# Sequence changes in a minibinder against a DUF3718 domain-containing protein

The surface covered by the binder was a mostly helical patch on a DUF3718 domain-containing protein from Ferrimonas aestuarii, where nonpolar side chains lay among charged and polar ones. The binder was a minibinder of 72 residues. All structures and binding effects described here were predicted by computation, and none was measured.

Target sequence: MECDVMKSIVPCLALLASAPLAQAANFFISDSTHESKICLAAASGTPIQFDRAIRHSPMNFRTVAKHLQCNQTPVADFAKQFSQYPDIVVRLEPYQTGASAAASDASEILITASLR

Starting binder sequence: MISERLRRKLREIGLDAPPPPAVADALFEAAVEVVRREGLGEREREELLRFFSPSFPPEDIEIVRDFLRRYL

Co-folded model of the target and the binder:
């Protein structure tokens, strides 16, 4: 039938070929434990929120960096994957293992924290 | 002194007064980047802390000071 698609296709493909704007995933925690709050701050918090979460917990930075896992991923690798803030990622860098949390369809990510 | 220069730079990014707490973390990050980019010294770090201190709960001021010490 009618084919006017030549002009329409190019603009549509250009928009689709643009990376989607980086959209913050929405993170949820499954409980209100200190571990879960620290994981949330590592992924989506500012450096001050991250420090606040740790200071308000019974843990210190070293314990968090060495032993906290977020979605079965060490917090250092979790922050590298999700944090927008170099201060968080750089401080945790010595504790990175190269792991990644499982990819999810990603507008909403449930966080499950564990201390290992 | 250099506090007028800092105040002028903060005004350029829209900060005439301490921001409301709801946006304090984001505007603080913007202000810290201004200080870092301008190569400003330790006096300006203390002035930045003093400028933002009304925007943070009093119990968090040492967290903010420790961040500035690490980042700047």

On the target, the patch comprised the loop residue T46 and the helical residues P47, I48, Q49, D51, R52, R55, H56, D87 and R91. Each variant was made from the parent sequence, meaning the best design up to that point, and was compared with it.

## F56M

Predicted affinity for the target decreased following F56M, with the starting sequence as reference. The change replaced an aromatic ring in a binder loop with a flexible thioether side chain. Neither sequence could be placed reliably on the target, so no contact could account for the difference. The change was not kept.

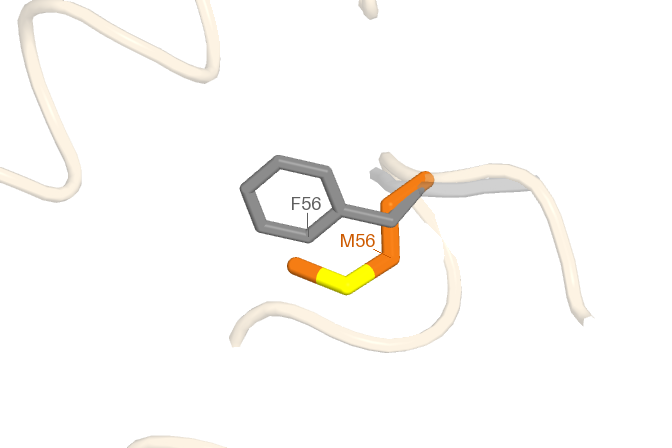
Close-up of F56M with the old binder laid onto the new pose, the old side chain in gray and the new in orange; target residues, blue in close-ups, were too distant to be drawn here. Throughout, dashed lines are the polar contacts of just the one model drawn; only those that persist from model to model count as bonds in the text.

## I13L+R45A+I63M

The modeled complex suggested that I13L+R45A+I63M tightened binding relative to the parent sequence. Whereas the parent had no well-defined position on the target, this variant adopted one. M63, in helix 4 of the binder, lay against target I48, D51, R52 and R55. Methionine is longer and more flexible than the β-branched isoleucine, which may have let it fit between I48 and the aliphatic parts of the charged side chains.

Binder L13 in helix 1 and A45 in helix 3 made no persistent contact with the target, although they could have influenced the fold. Because the changes came together, the gain could not be assigned to any one of them. All three were carried forward.

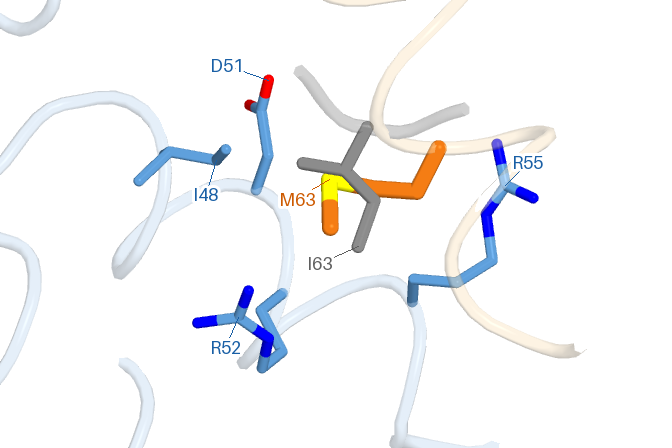
Close-up of I63M with target I48, D51, R52 and R55.

## A26S

A26S was predicted to improve affinity for the target. Position 26 lay in helix 2 of the binder, and neither alanine nor serine touched the target consistently. Elsewhere, binder Y71 gained a hydrogen bond to target D87. The added hydroxyl may have adjusted how the helices sat on the patch, but the contacts offered no direct explanation. S26 became part of the parent sequence.

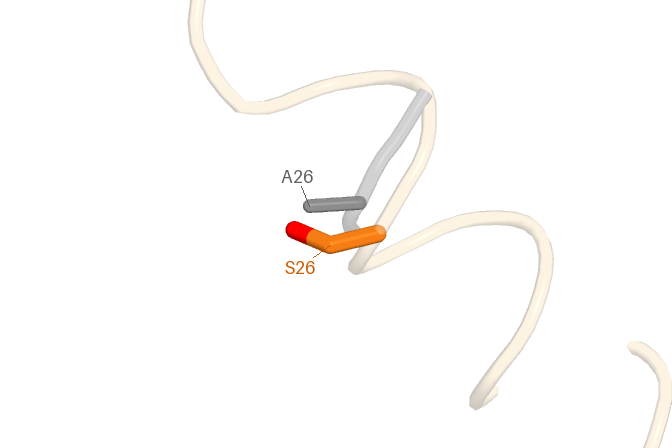
Close-up of A26S, with no target residue near enough to be drawn.

## F56M+D60P+M63H

The computed outcome of F56M+D60P+M63H for engagement of the target was a large loss. In the parent, the loop residue F56 rested on target I48. Binder D60, in helix 4, formed a salt bridge with target R52 and a hydrogen bond to target H56, while binder M63 lay against target I48, D51, R52 and R55. The variant had no reliable binding position.

Proline lacks both a carboxylate and a backbone amide hydrogen, histidine is more rigid and polar than methionine, and methionine lacks the flat face of phenylalanine. Any of these differences could have contributed. The variant was discarded.

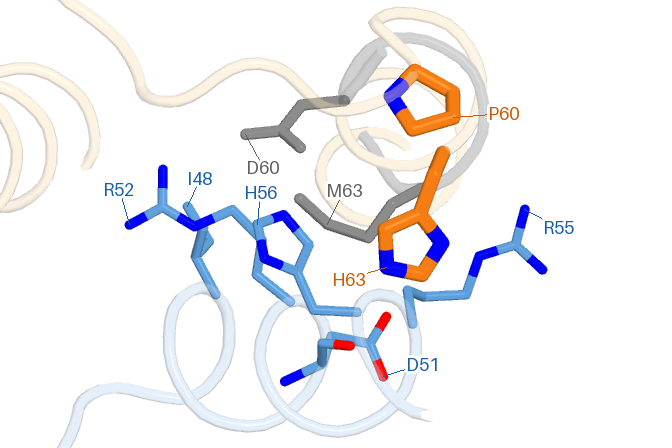
Close-up of M63H and D60P with target I48, D51, R52, R55 and H56.

## F56Q

With F56Q in place, the binder was predicted to underperform the parent sequence by a wide margin. The phenyl ring in the binder loop had covered target I48, and with glutamine there the binding position became uncertain. A polar amide is costly to bury against a hydrocarbon side chain. Since the nonpolar methionine had also fared worse in the starting sequence, the size and shape of the ring probably mattered along with its hydrophobicity. F56 was retained.

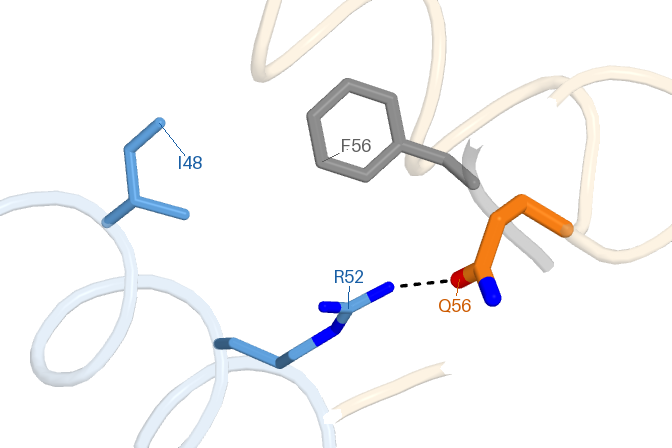
Close-up of F56Q with target I48 and R52.

## D25E+R36A+F67I

Taken as a whole, the D25E+R36A+F67I variant was expected to bind far less tightly than the parent sequence. In helix 2 of the parent, D25 touched target I48 and paired with target R52, and R36 formed a salt bridge with target D87. Binder F67, in helix 4, lay over target P47 and I48. No dependable complex emerged for the variant.

Glutamate kept the charge at position 25 but lengthened the side chain, alanine removed the charge at 36, and isoleucine put a smaller, branched group at 67. Their effects could not be separated, and none of the changes was kept.

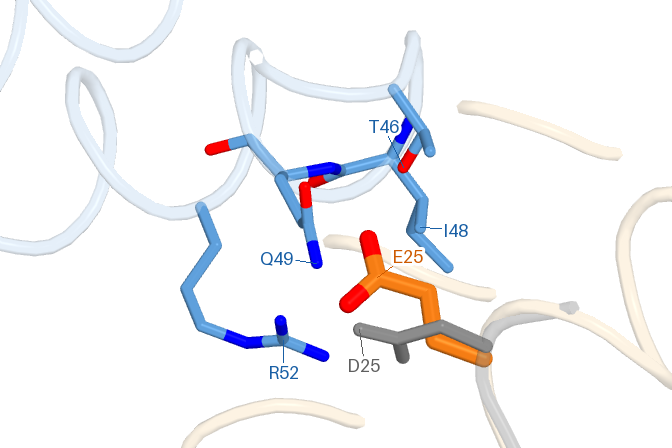
Close-up of D25E with target T46, I48, Q49 and R52, the variant laid onto the earlier design's pose.

## F67K

Relative to the parent sequence, predicted affinity fell sharply following F67K. The ring of binder F67 had met the nonpolar surfaces of target P47 and I48, whereas the lysine variant could not be positioned with confidence. Aromatic rings pack well against proline. Lysine offered a narrower surface and a charge that prefers water, so the loss probably reflected poorer coverage of this hydrophobic spot. The parent was unchanged.

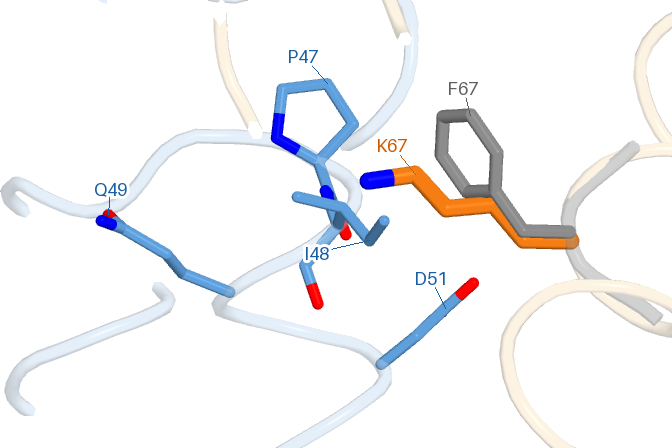
Close-up of F67K with target P47, I48, Q49 and D51, the variant laid onto the earlier design's pose.

## M63W

Modeling suggested that M63W greatly loosened binding compared with the parent sequence. Binder M63 had fitted among target I48, D51, R52 and R55, and tryptophan left the binder without a settled position. Both side chains are hydrophobic, so that property alone was evidently not enough. The large, rigid indole may have been unable to follow a contour that suited a slender chain. M63 was retained.

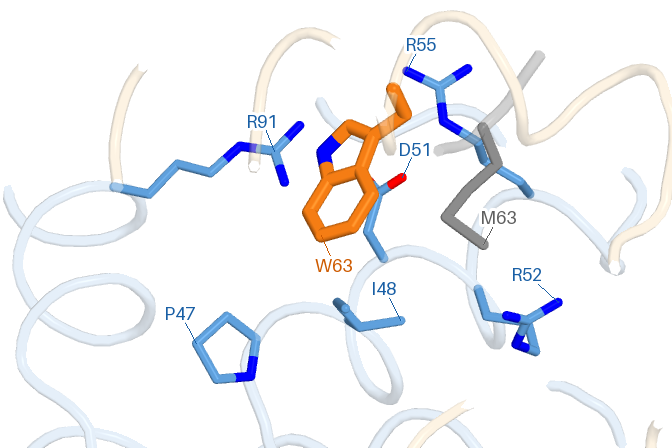
Close-up of M63W with target P47, I48, D51, R52, R55 and R91.

## E29L

E29L was predicted to weaken affinity for the target severely. From helix 2 of the binder, E29 had formed hydrogen bonds to target T46 and to the backbone of target I48, while also packing against I48. The leucine variant had no clear binding position.

Leucine could in principle supply nonpolar contact, but its side chain cannot form hydrogen bonds. The result therefore suggested that the carboxylate was important, perhaps because it satisfied polar groups where the target passed from loop into helix. The change was not kept.

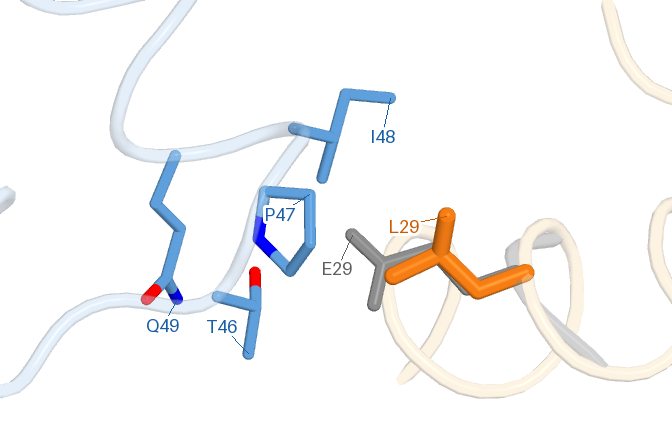
Close-up of E29L with target T46, P47, I48 and Q49, the variant laid onto the earlier design's pose.

## M63K

For engagement of the target, the predicted outcome of M63K was a large loss. The packing of binder M63 against target I48, D51, R52 and R55 gave way to an ill-defined complex. Lysine is unbranched and flexible like methionine and might have paired with D51, but its positive charge would also have approached R52, R55 and the nonpolar I48. Together with the tryptophan result, this suggested that the site favored a side chain that was both slender and uncharged. The parent sequence stood.

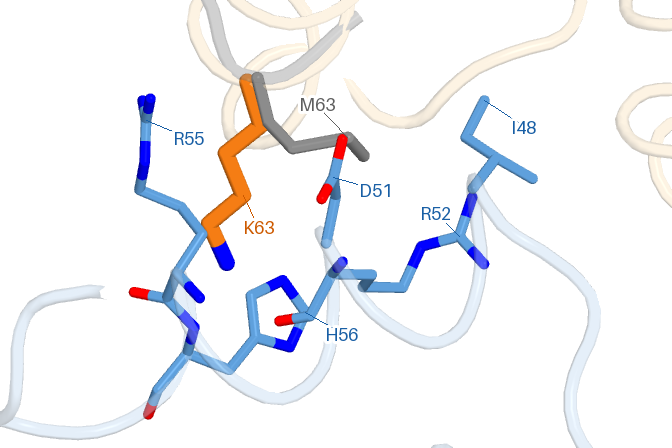
Close-up of M63K with target I48, D51, R52, R55 and H56, the variant laid onto the earlier design's pose.

## F56Y+R70K+Y71H

With F56Y+R70K+Y71H in place, the binder fell far short of the parent sequence in predicted binding. Binder F56 had rested on target I48. In helix 4, binder R70 had formed a salt bridge with target D51 and lain against target R91 despite their like charges, and binder Y71 had hydrogen-bonded to target D87. The variant could not be placed reliably.

The changes were chemically modest, yet tyrosine added a hydroxyl at a nonpolar contact, lysine lacked the flat guanidinium group of arginine, and histidine had a shorter reach than tyrosine. Which of these mattered was not resolved, and all were dropped.

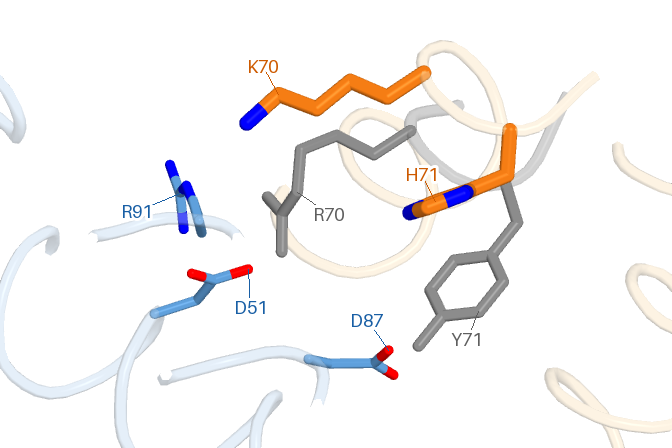
Close-up of R70K and Y71H with target D51, D87 and R91, the variant laid onto the earlier design's pose.

## E29K+D60V+M63F

The E29K+D60V+M63F variant was expected to bind the target much less tightly than the parent sequence. In the parent, E29 had hydrogen-bonded to target T46 and the I48 backbone, D60 had engaged target R52 and H56, and M63 had packed among target I48, D51, R52 and R55. The variant's position on the target was uncertain.

Lysine reversed the charge at position 29 and replaced a hydrogen-bond acceptor with a donor, valine removed the carboxylate at 60, and phenylalanine put a rigid ring at 63. Each was a plausible cause, but none was isolated. The variant was set aside.

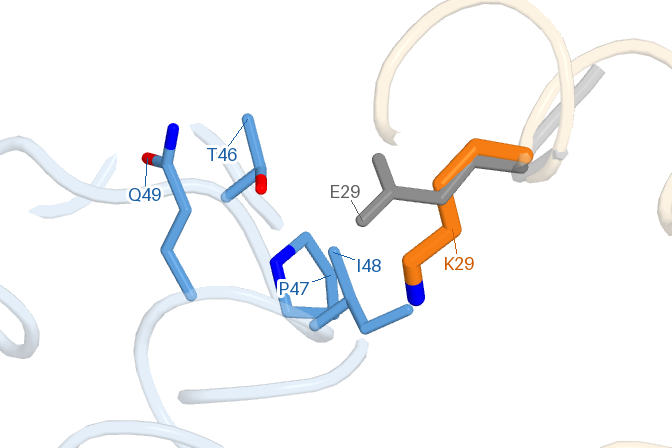
Close-up of E29K with target T46, P47, I48 and Q49, the variant laid onto the earlier design's pose.

## D25V

Computed affinity decreased steeply following D25V, with the parent sequence as reference. Binder D25 had combined contact with target I48 and a salt bridge to target R52, and the valine variant yielded no dependable complex. Valine might have suited I48, but it could not pair with the arginine, and its β-branched shape is only moderately suited to a helix. Loss of the charge pair was a likely contributor. D25 was retained.

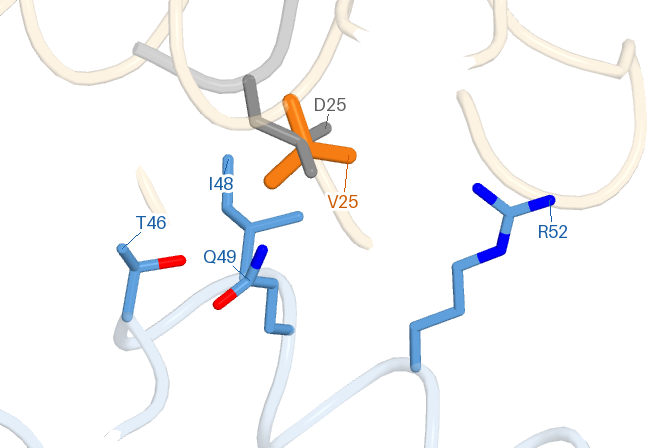
Close-up of D25V with target T46, I48, Q49 and R52.

## F67W

The model indicated that F67W loosened binding substantially relative to the parent sequence. Phenylalanine at this binder position had covered target P47 and I48, whereas tryptophan gave no well-defined binding position. Aromatic character was preserved, so the larger ring system may simply have fitted poorly. Considered alongside F67K, the result pointed to a preference for a nonpolar group with the dimensions of phenylalanine. The change was not kept.

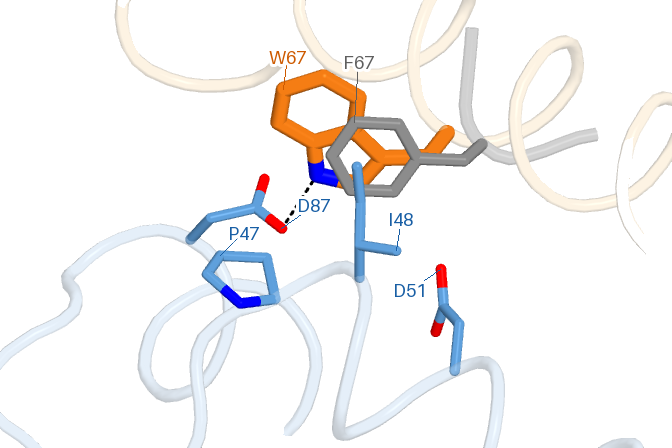
Close-up of F67W with target P47, I48, D51 and D87.

## K9F

K9F improved predicted affinity for the target. Position 9 lay in helix 1 of the binder, where neither lysine nor phenylalanine made lasting contact with the target, so the contacts did not explain the gain. The ring might have altered packing within the binder, or removing a positive charge might have eased its approach to an arginine-rich patch, but both ideas were conjecture. F9 was carried forward.

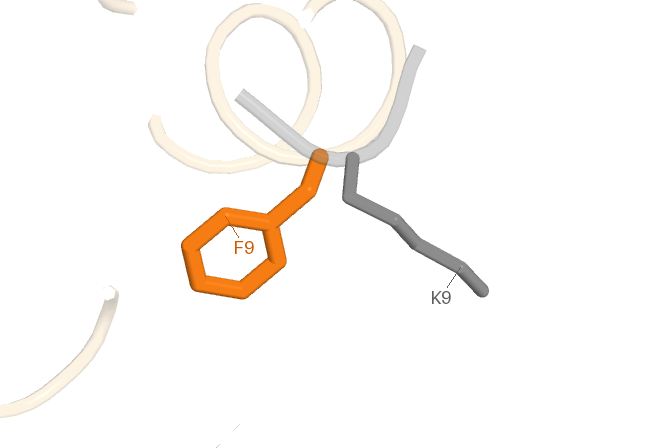
Close-up of K9F, with no target residue near enough to be drawn.

## D60F

The modeled outcome of D60F for target engagement was a large loss. Binder D60 had formed a salt bridge with target R52 and a hydrogen bond to target H56, and the variant had no reliable position. A phenyl ring can stack with arginine or histidine, but it apparently could not substitute for the carboxylate here. This agreed with the earlier variants containing D60P and D60V, although those had carried other changes too. D60 was retained.

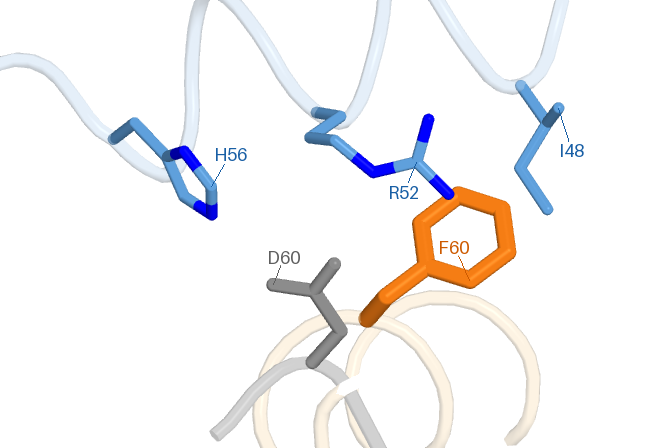
Close-up of D60F with target I48, R52 and H56, the variant laid onto the earlier design's pose.

## K9F+I13L+A26S+R45A+I63M

The best design overall carried K9F+I13L+A26S+R45A+I63M. It was predicted to bind far better than the starting sequence, and its interface was modeled with confidence. Of the changed residues, only M63 contacted the target consistently.

Final binder sequence: MISERLRRFLRELGLDAPPPPAVADSLFEAAVEVVRREGLGEREAEELLRFFSPSFPPEDIEMVRDFLRRYL

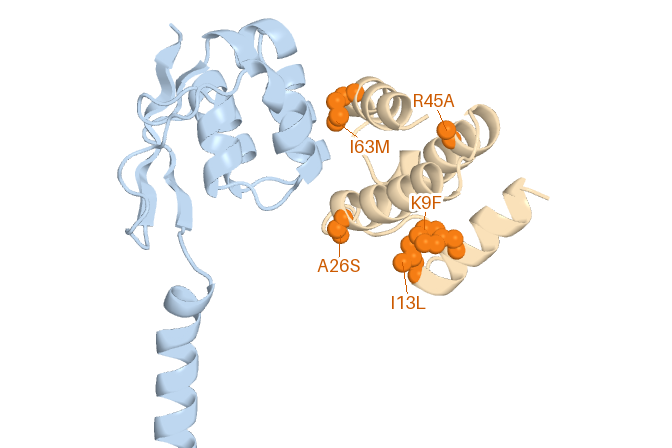
The whole final complex, with the target in pale blue, the binder in pale orange and the side chains that differ from the start as orange spheres.

The predictions favored a closely fitted nonpolar cover for target I48, supplied by binder F28, F56, M63 and F67, with F67 also reaching target P47 and D51. Among the residues tried, phenylalanine was preferred at 56 and 67, and the slender, uncharged methionine at 63.

Around this center, they favored acidic binder side chains: D25 for target R52, E29 for target T46 and the I48 backbone, and D60 for target R52 and H56. Binder E62 and D66 paired with target R55, although they, like F28, were never varied. Binder R70 and Y71 engaged target D51 and D87, respectively, but were changed only in combination.

The predictions argued against replacing the carboxylates at binder positions 25, 29 or 60 with hydrophobic groups, placing polar or charged side chains at 56, 63 or 67, and enlarging 63 or 67 to tryptophan.